# Mutations in a minibinder against a GatB/YqeY domain-containing protein

The target is a GatB/YqeY domain-containing protein from a Geminicoccaceae bacterium.

Target sequence: MKQALVEAGERGDECAVATLSLVLTALADRDQAAGEAGRHQGLDDESIEDLIATMIDQRVVEINRCESMARLDQAAQEADEMAVLQQFLPPKMTSAEIDDAVDAVIDEVGARKLKDIGRVIATLKERYPGRMDFARAKRHSCERLSGPHREGH

Starting binder sequence: PTYQEQIRAALIELMEGNARRIEALKREGMTARNRRRIKKHQNTIAELQSLLKILEGLMRRAQ

Co-folded model of the target and the binder:
Amino acid sequence: MKQALVEAGERGDECAVATLSLVLTALADRDQAAGEAGRHQGLDDESIEDLIATMIDQRVVEINRCESMARLDQAAQEADEMAVLQQFLPPKMTSAEIDDAVDAVIDEVGARKLKDIGRVIATLKERYPGRMDFARAKRHSCERLSGPHREGH
Amino acid sequence: PTYQEQIRAALIELMEGNARRIEALKREGMTARNRRRIKKHQNTIAELQSLLKILEGLMRRAQ
Repeated sequence: MKQALVEAGERGDECAVATLSLVLTALADRDQAAGEAGRHQGLDDESIEDLIATMIDQRVVEINRCESMARLDQAAQEADEMAVLQQFLPPKMTSAEIDDAVDAVIDEVGARKLKDIGRVIATLKERYPGRMDFARAKRHSCERLSGPHREGH
Repeated sequence: PTYQEQIRAALIELMEGNARRIEALKREGMTARNRRRIKKHQNTIAELQSLLKILEGLMRRAQ
């Protein structure tokens, strides 16, 4: 029987309602701002995906801050909100998928040196909002753009 | 499905879940505790209905 799931579902409902309220409020604000600017593209999938990814990124930052301050109840609440948002995005990329995407973007934009990392990461953020661990992407980019490795150990 | 359709489906599913919980509480008995829990679920449904109206308005403008 799903007794434990039922009890978790009541707490999850409060979180899901609060999170969806924030999403819809933000969407309404963006729609109103676009109308005032004379743009009526409406709420296309790309705009909604960008908003949801932005909201996820904000919660990642807040989780890290709360954990550094030992505010574990607040970090858990942020994580619950993030999990609701993640239900609407494509699944998170695995480490292998991230590495492959980084390699592909490096080749596509012709990145060859460490100074090109910013361009590579900016491209990845445009293509994979909310799906990629960009700390890993940056680390892999550094490994690829450093050329032959020189061991400092 | 579109993200708007997914959000709509999520709102409706939450409303139906809250409605089922209200009926279950009525079957348990109308104690003071259960009346407070029913009221909480009713308030949640009202909030979800308001959110659904916001979404439907946005979907109409997006046509």

Structures and effects on binding here are all computed from models, and none has been tested by experiment.

1. Problem: The first variant changes one residue in helix 1 of the starting binder, L14A. Briefly: L14A and binding?

Solution: Impairs it, by a large predicted margin, so the starting design remains the running best. The binder's L14 lies against D13 and A16 of the target, while A14 has no steady contact. The salt bridge from the binder's R37 to the target's E10 also disappears. Alanine is probably too small to cover the surface that leucine covers.

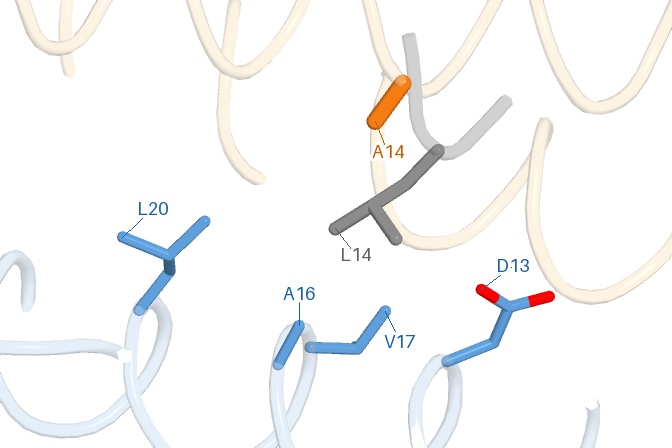
Close-up of L14A, with the old side chain in gray, the new one in orange and target residues D13, A16, V17 and L20 in blue. Throughout, dashed lines are the polar contacts of just the one model drawn; the text counts only contacts that most of the models share.

2. Problem: Two mutations go into the starting design together, Y3F in helix 1 and L48K in helix 2. Should I expect Y3F with L48K to boost binding?

Solution: No, expect a steep decline; the variant is set aside. Y3 bonds through its backbone to the target's D45 and rests on D45, I48, E49 and F88, while L48 covers V17. With both mutations the model settles on no reliable binding position, so the new contacts cannot be read. A charged lysine beside greasy V17 is a plausible cause, but the pair does not separate the two effects.

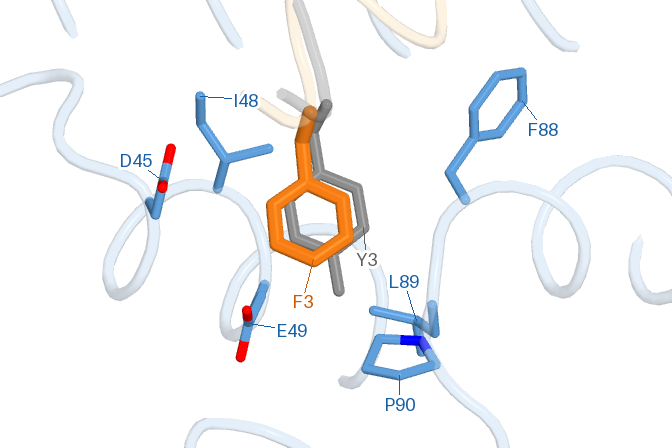
Close-up of Y3F with target residues D45, I48, E49, F88, L89 and P90.

3. Problem: L58E replaces a greasy residue with an acidic one in helix 2 of the starting design. Rate L58E as positive, negative, or null for affinity.

Solution: Negative, most likely, and the running best is unchanged. L58 sits among the target's L27, A28, D31 and L43. E58 keeps only L43 and places its negative charge near D31, which is also negative. Repulsion between the two probably contributes. Elsewhere, the binder's R21 no longer rests on the target's E10.

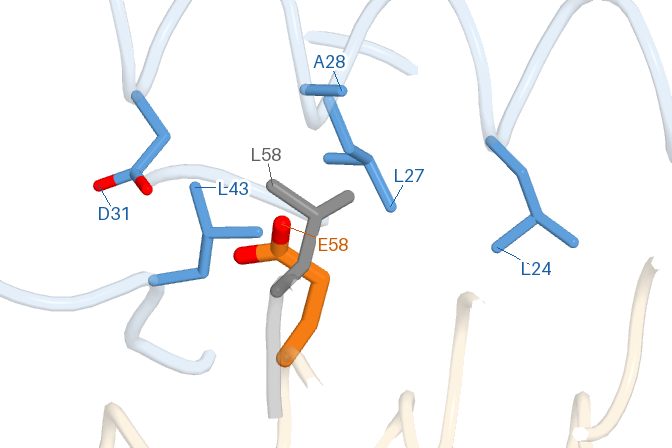
Close-up of L58E with target residues L24, L27, A28, D31 and L43.

4. Problem: The starting design takes Q6M in helix 1 and I54T in helix 2. Answer with up, down, or flat: how does the Q6M and I54T variant affect binding?

Solution: Flat, as predicted, and neither mutation is kept. M6 lies against the target's F88 just as Q6 does. I54 only grazes L24 and A28, and T54 still grazes L24. The main contact survives and the other was slight to begin with, which probably explains the small effect.

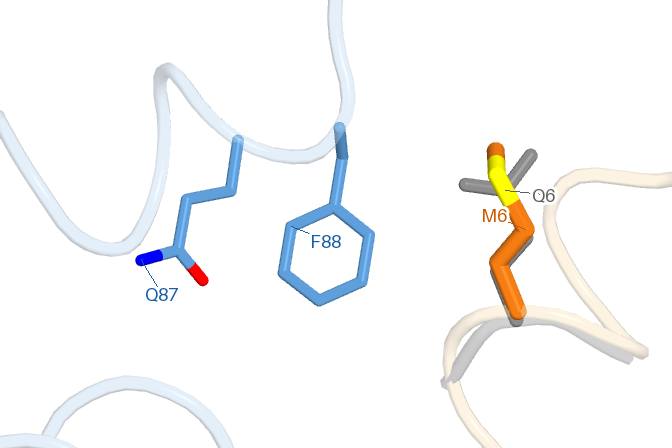
Close-up of Q6M with target residues Q87 and F88.

5. Problem: Position 58 in helix 2 is changed again in the starting design, this time by L58I. Briefly: L58I and binding?

Solution: No clear effect is predicted, and L58 stays. I58 still covers the target's L27, A28 and D31, though it gives up L43. Isoleucine is as greasy as leucine and about the same size, so it probably fills the site nearly as well.

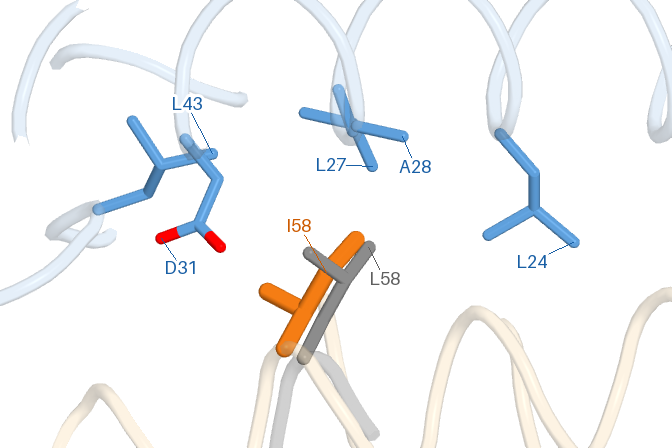
Close-up of L58I with target residues L24, L27, A28, D31 and L43.

6. Problem: Q6E in helix 1 and R61F near the end of helix 2 enter the starting design together. Should I expect Q6E with R61F to boost binding?

Solution: No, expect a decline; the running best stands. Q6 rests on the target's F88, which E6 only brushes. R61 forms a salt bridge with D31, whereas F61 has no charge to offer and finds no steady contact. The binder's Y3 gains P90, but L14 leaves D13 and R21 leaves E10. Losing the charge pair with D31 probably hurts, though Q6E may share the blame.

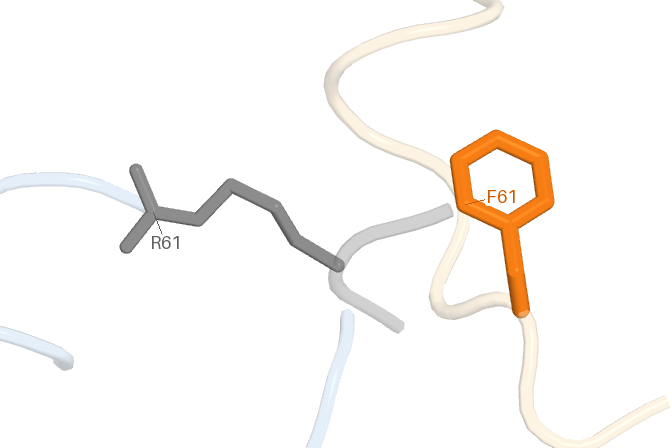
Close-up of R61F, with the old binder laid onto the new pose and no target residue near enough to be drawn.

7. Problem: R37T removes a positive charge from helix 2 of the starting design. Rate R37T as positive, negative, or null for affinity.

Solution: Null, most likely, so R37 is retained. R37 makes a salt bridge with the target's E10, and T37 merely skims that residue. Meanwhile the binder's N18 gains a hydrogen bond to the target's D13. That new bond may offset the lost charge pair, or the pair may count for little here.

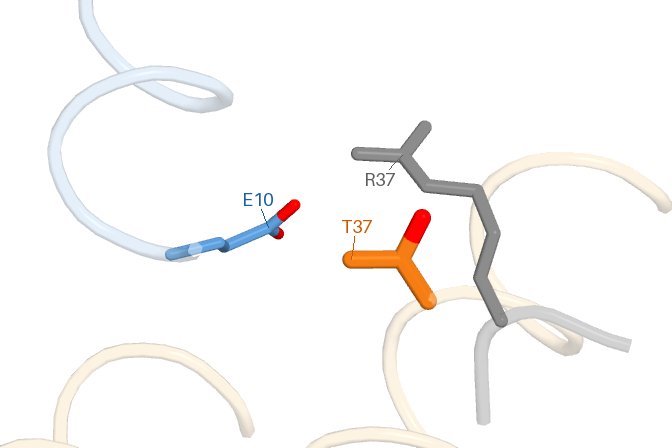
Close-up of R37T with target residue E10.

8. Problem: Two helix 2 mutations, I54P and A62V, are made in the starting design. Answer with up, down, or flat: how does the I54P and A62V variant affect binding?

Solution: Down, by prediction, and the variant is dropped. I54 only grazes L24 and A28, and P54 has no steady contact. A62 lies against the target's G42, while V62 just brushes Q41 and L43. N18 gains a hydrogen bond to D13, but the binder's Q4 loses its bond to the backbone of L43, L14 leaves D13 and R21 leaves E10. Proline tends to disrupt helices, which could explain losses so widely spread, although A62V is not ruled out.

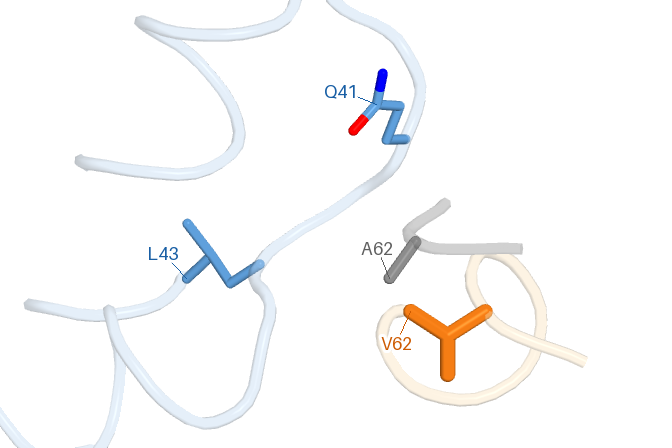
Close-up of A62V, with the old binder laid onto the new pose and target residues Q41 and L43.

9. Problem: T2K, in the loop before helix 1, joins I7Y within that helix, again in the starting design. Briefly: T2K with I7Y and binding?

Solution: Impairs it, according to the model, so both original residues stay. K2 grazes the target's D45 much as T2 does. Y7 keeps F88 and adds I48, and the binder's Y3 gains a hydrogen bond to E49 and contact with P90. The contacts increase, so they do not explain the decline.

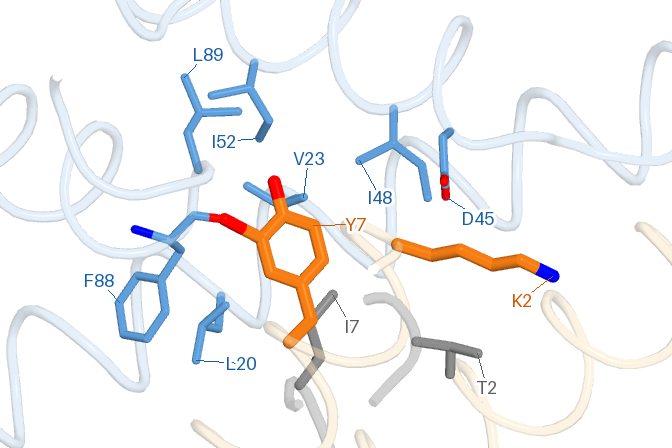
Close-up of I7Y and T2K with target residues L20, V23, D45, I48, I52, F88 and L89.

10. Problem: N18Q lengthens a polar side chain in helix 1 of the starting design by one carbon. Should I expect N18Q to boost binding?

Solution: Yes, a boost is likely, and the N18Q variant becomes the running best. N18 only skims the target's D13, whereas Q18 forms a hydrogen bond with it. The binder's R61 also comes to rest on D31. The same amide group on a longer arm probably reaches D13 more easily.

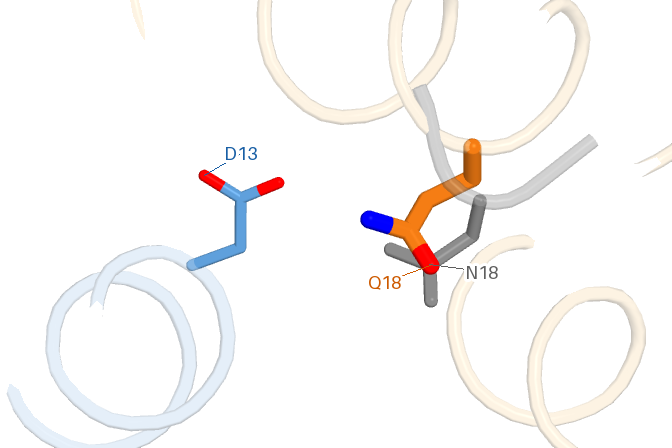
Close-up of N18Q with target residue D13.

11. Problem: With Q18 now in place, A62T adds a small polar group near the end of helix 2. Rate A62T as positive, negative, or null for affinity.

Solution: Null, most likely, and A62 is kept. A62 lightly touches the target's G42 and L43, while T62 sits more firmly on G42 and lets L43 go. The two shifts are small and may roughly cancel.

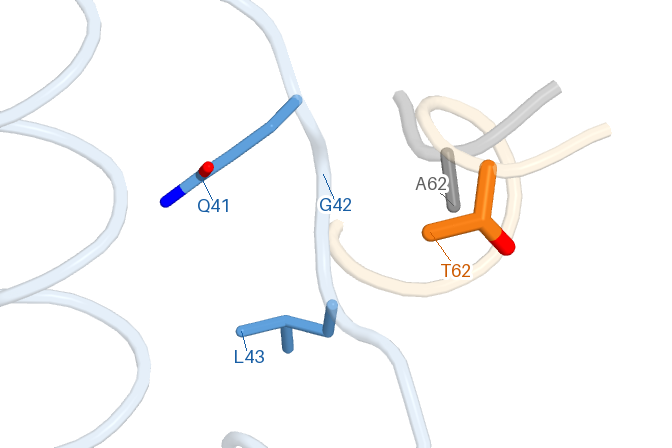
Close-up of A62T with target residues Q41, G42 and L43.

12. Problem: L14W and R21H change two helix 1 residues of the running best. Answer with up, down, or flat: how does the L14W and R21H variant affect binding?

Solution: Down, with a large predicted loss, so the N18Q variant still leads. W14 touches G9, A16 and L20 of the target where L14 met D13 and A16. H21 makes no steady contact, which ends R21's salt bridge with D13. The binder's Y3 gains P90, but Q6 loses F88. Tryptophan's bulk and the missing charge pair are both plausible causes, and this variant cannot divide the loss between them.

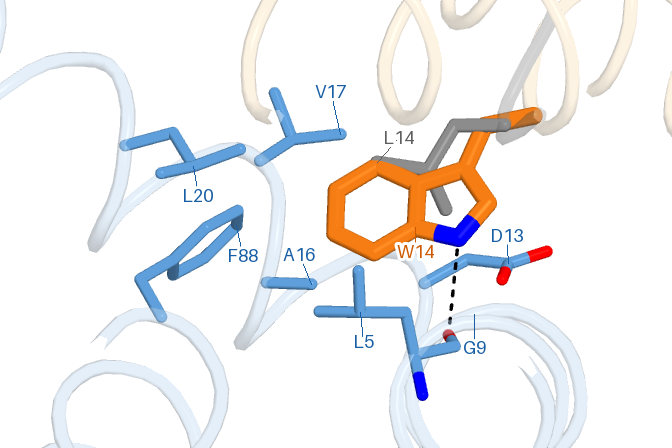
Close-up of L14W with target residues L5, G9, D13, A16, V17, L20 and F88.

13. Problem: Helix 2 of the running best takes R37Q and L48E together. Briefly: R37Q with L48E and binding?

Solution: Impairs it, in the model's estimate, and the pair is rejected. R37 only grazes the target's E10 in this running best, and Q37 does the same. E48 still lies against V17, as L48 does, but the binder's R61 no longer rests on D31. An acid is a poor partner for greasy V17, which makes L48E the likelier culprit without proving it.

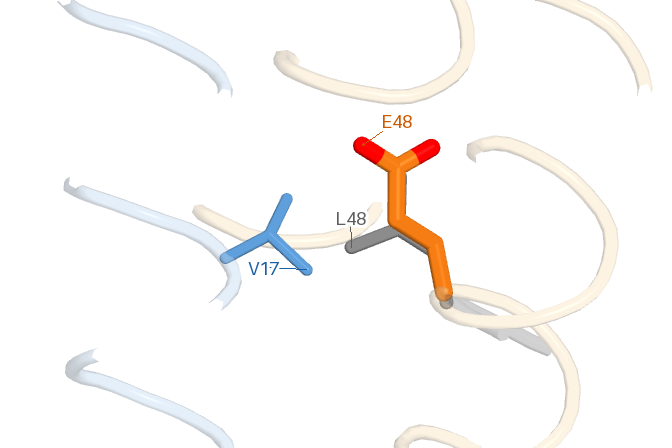
Close-up of L48E with target residue V17.

14. Problem: Q6L in helix 1 and L58R in helix 2 are added to the running best. Should I expect Q6L with L58R to boost binding?

Solution: No, expect no clear change; neither is carried forward. L6 keeps the contact with the target's F88. R58 forms a salt bridge with D31 and a hydrogen bond to the backbone of L43. In exchange, the binder's R61 loses D31 and Q4 loses its bond to the L43 backbone. R58 seems to take over existing partners rather than add new ones, which may be why the result is level.

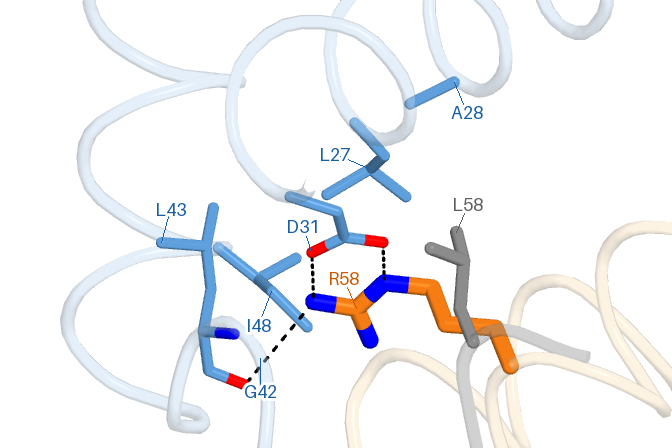
Close-up of L58R with target residues L27, A28, D31, G42, L43 and I48.

15. Problem: Q4M and A10Y place two larger, less polar or aromatic side chains in helix 1 of the running best. Rate Q4M with A10Y as positive, negative, or null for affinity.

Solution: Positive, most likely, and this variant, which also carries N18Q, becomes the running best. M4 keeps the target's I48 but gives up Q4's hydrogen bond to the L43 backbone. A10 touches only F88, while Y10 spreads over A16, L20, Q87 and F88. The binder's A62 gains L43, though L14 and R21 each loosen their hold nearby. The broad tyrosine ring probably helps by covering more surface, but Q4M is not tested apart from it.

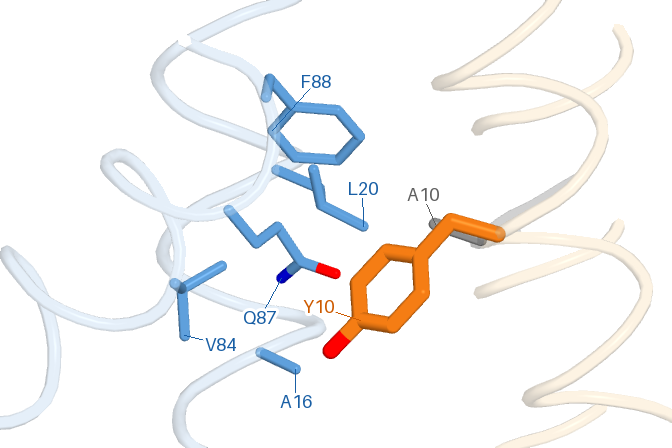
Close-up of A10Y with target residues A16, L20, V84, Q87 and F88.

16. Problem: The new running best takes Y3I in helix 1 and E47H in helix 2. Answer with up, down, or flat: how does the Y3I and E47H variant affect binding?

Solution: Flat, by prediction, so Y3 and E47 remain. I3 keeps the backbone hydrogen bond to the target's D45 and the contacts with D45, I48 and E49. It loses F88 and the hydrogen bond to E49. H47 stays against V17, as E47 does. Most contacts at both positions persist, which probably limits the effect.

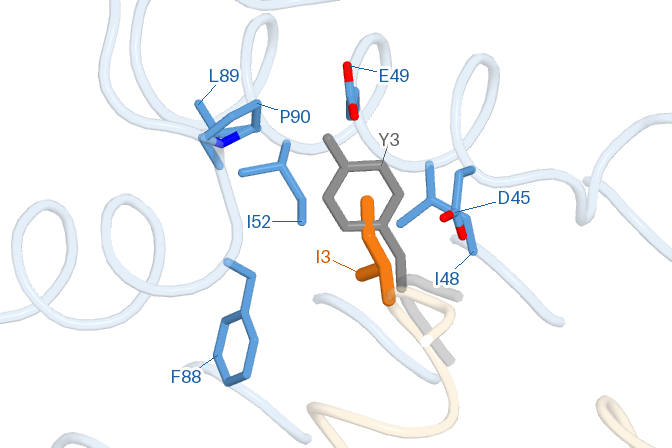
Close-up of Y3I with target residues D45, I48, E49, I52, F88, L89 and P90.

17. Problem: I7V trims one carbon from a greasy side chain in helix 1 of the running best. Briefly: I7V and binding?

Solution: Impairs it, the model suggests, and I7 is kept. Both I7 and V7 rest on the target's F88, so the listed contacts do not account for the decline. Valine's smaller size may leave the site less well filled.

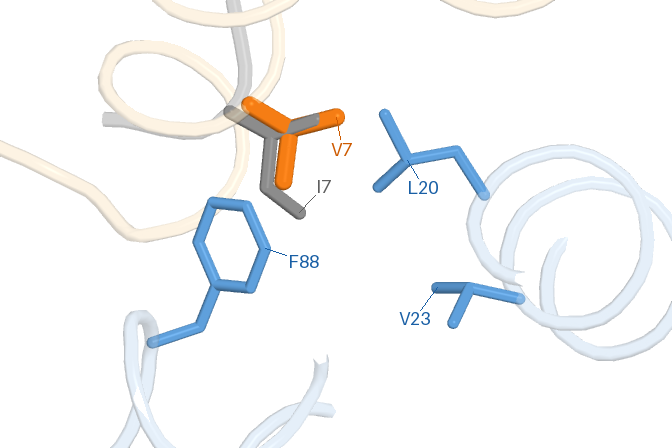
Close-up of I7V with target residues L20, V23 and F88.

18. Problem: L14H in helix 1 and K40R in helix 2 are tried together in the running best. Should I expect L14H with K40R to boost binding?

Solution: No, expect a decline, and the running best holds. L14 grazes the target's D13, A16 and L20 here, and H14 loses L20. K40 pairs with E14, whereas R40 keeps the positive charge but pairs with E10 instead. Polar histidine probably suits this partly greasy spot less well, though the switch of acidic partner could also matter.

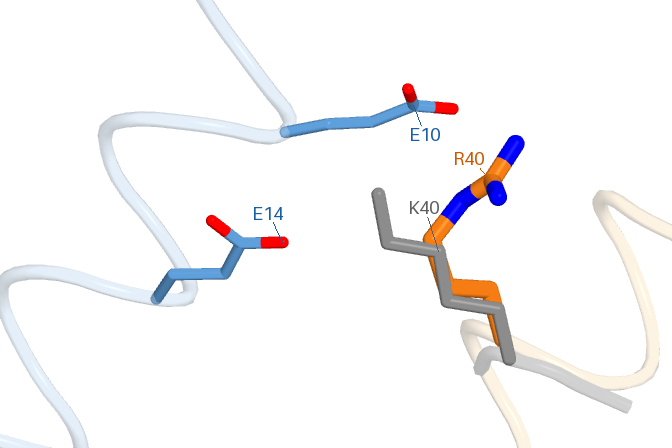
Close-up of K40R with target residues E10 and E14.

The overall best is the variant carrying Q4M, A10Y and N18Q, which is predicted to bind better than the starting design.

Final binder sequence: PTYMEQIRAYLIELMEGQARRIEALKREGMTARNRRRIKKHQNTIAELQSLLKILEGLMRRAQ

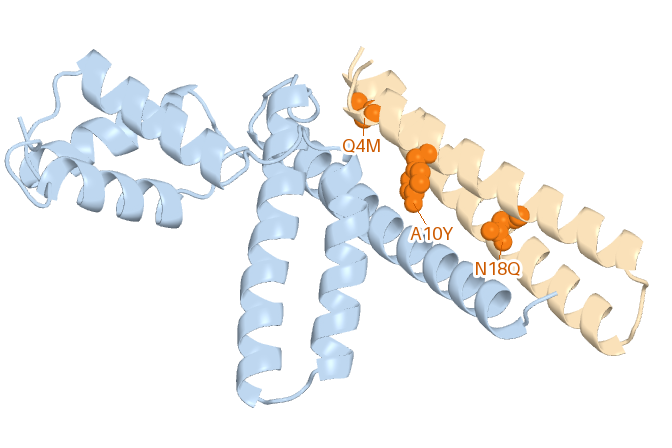
The whole final complex, with the target in pale blue, the binder in pale orange and the side chains that differ from the start as orange spheres.

What does this target want from a binder? The predictions favor a greasy stripe flanked by positive charge. In helix 1, they favor leucine at 14: alanine alone costs a great deal, and tryptophan and histidine both appear in losing pairs. Isoleucine suits position 7, where valine alone is worse and tyrosine sits in a losing pair. Tyrosine at 10 looks useful against A16, L20, Q87 and F88, although it arrived with Q4M. Glutamine at 18, tested alone, is favored for its hydrogen bond to D13.

In helix 2, leucine at 48 appears to suit V17, since lysine and glutamate both occur in losing pairs. Position 58 accepts isoleucine and, in a pair, arginine, but glutamate beside D31 is best avoided. The target's acidic residues E10, D13, E14 and D31 favor basic partners such as R21, K40 and R61, though R37 can become threonine at little predicted cost. Proline at 54 is a risk within the helix. Positions 3, 6 and 62 tolerate some changes, so they look like less pressing places to seek gains.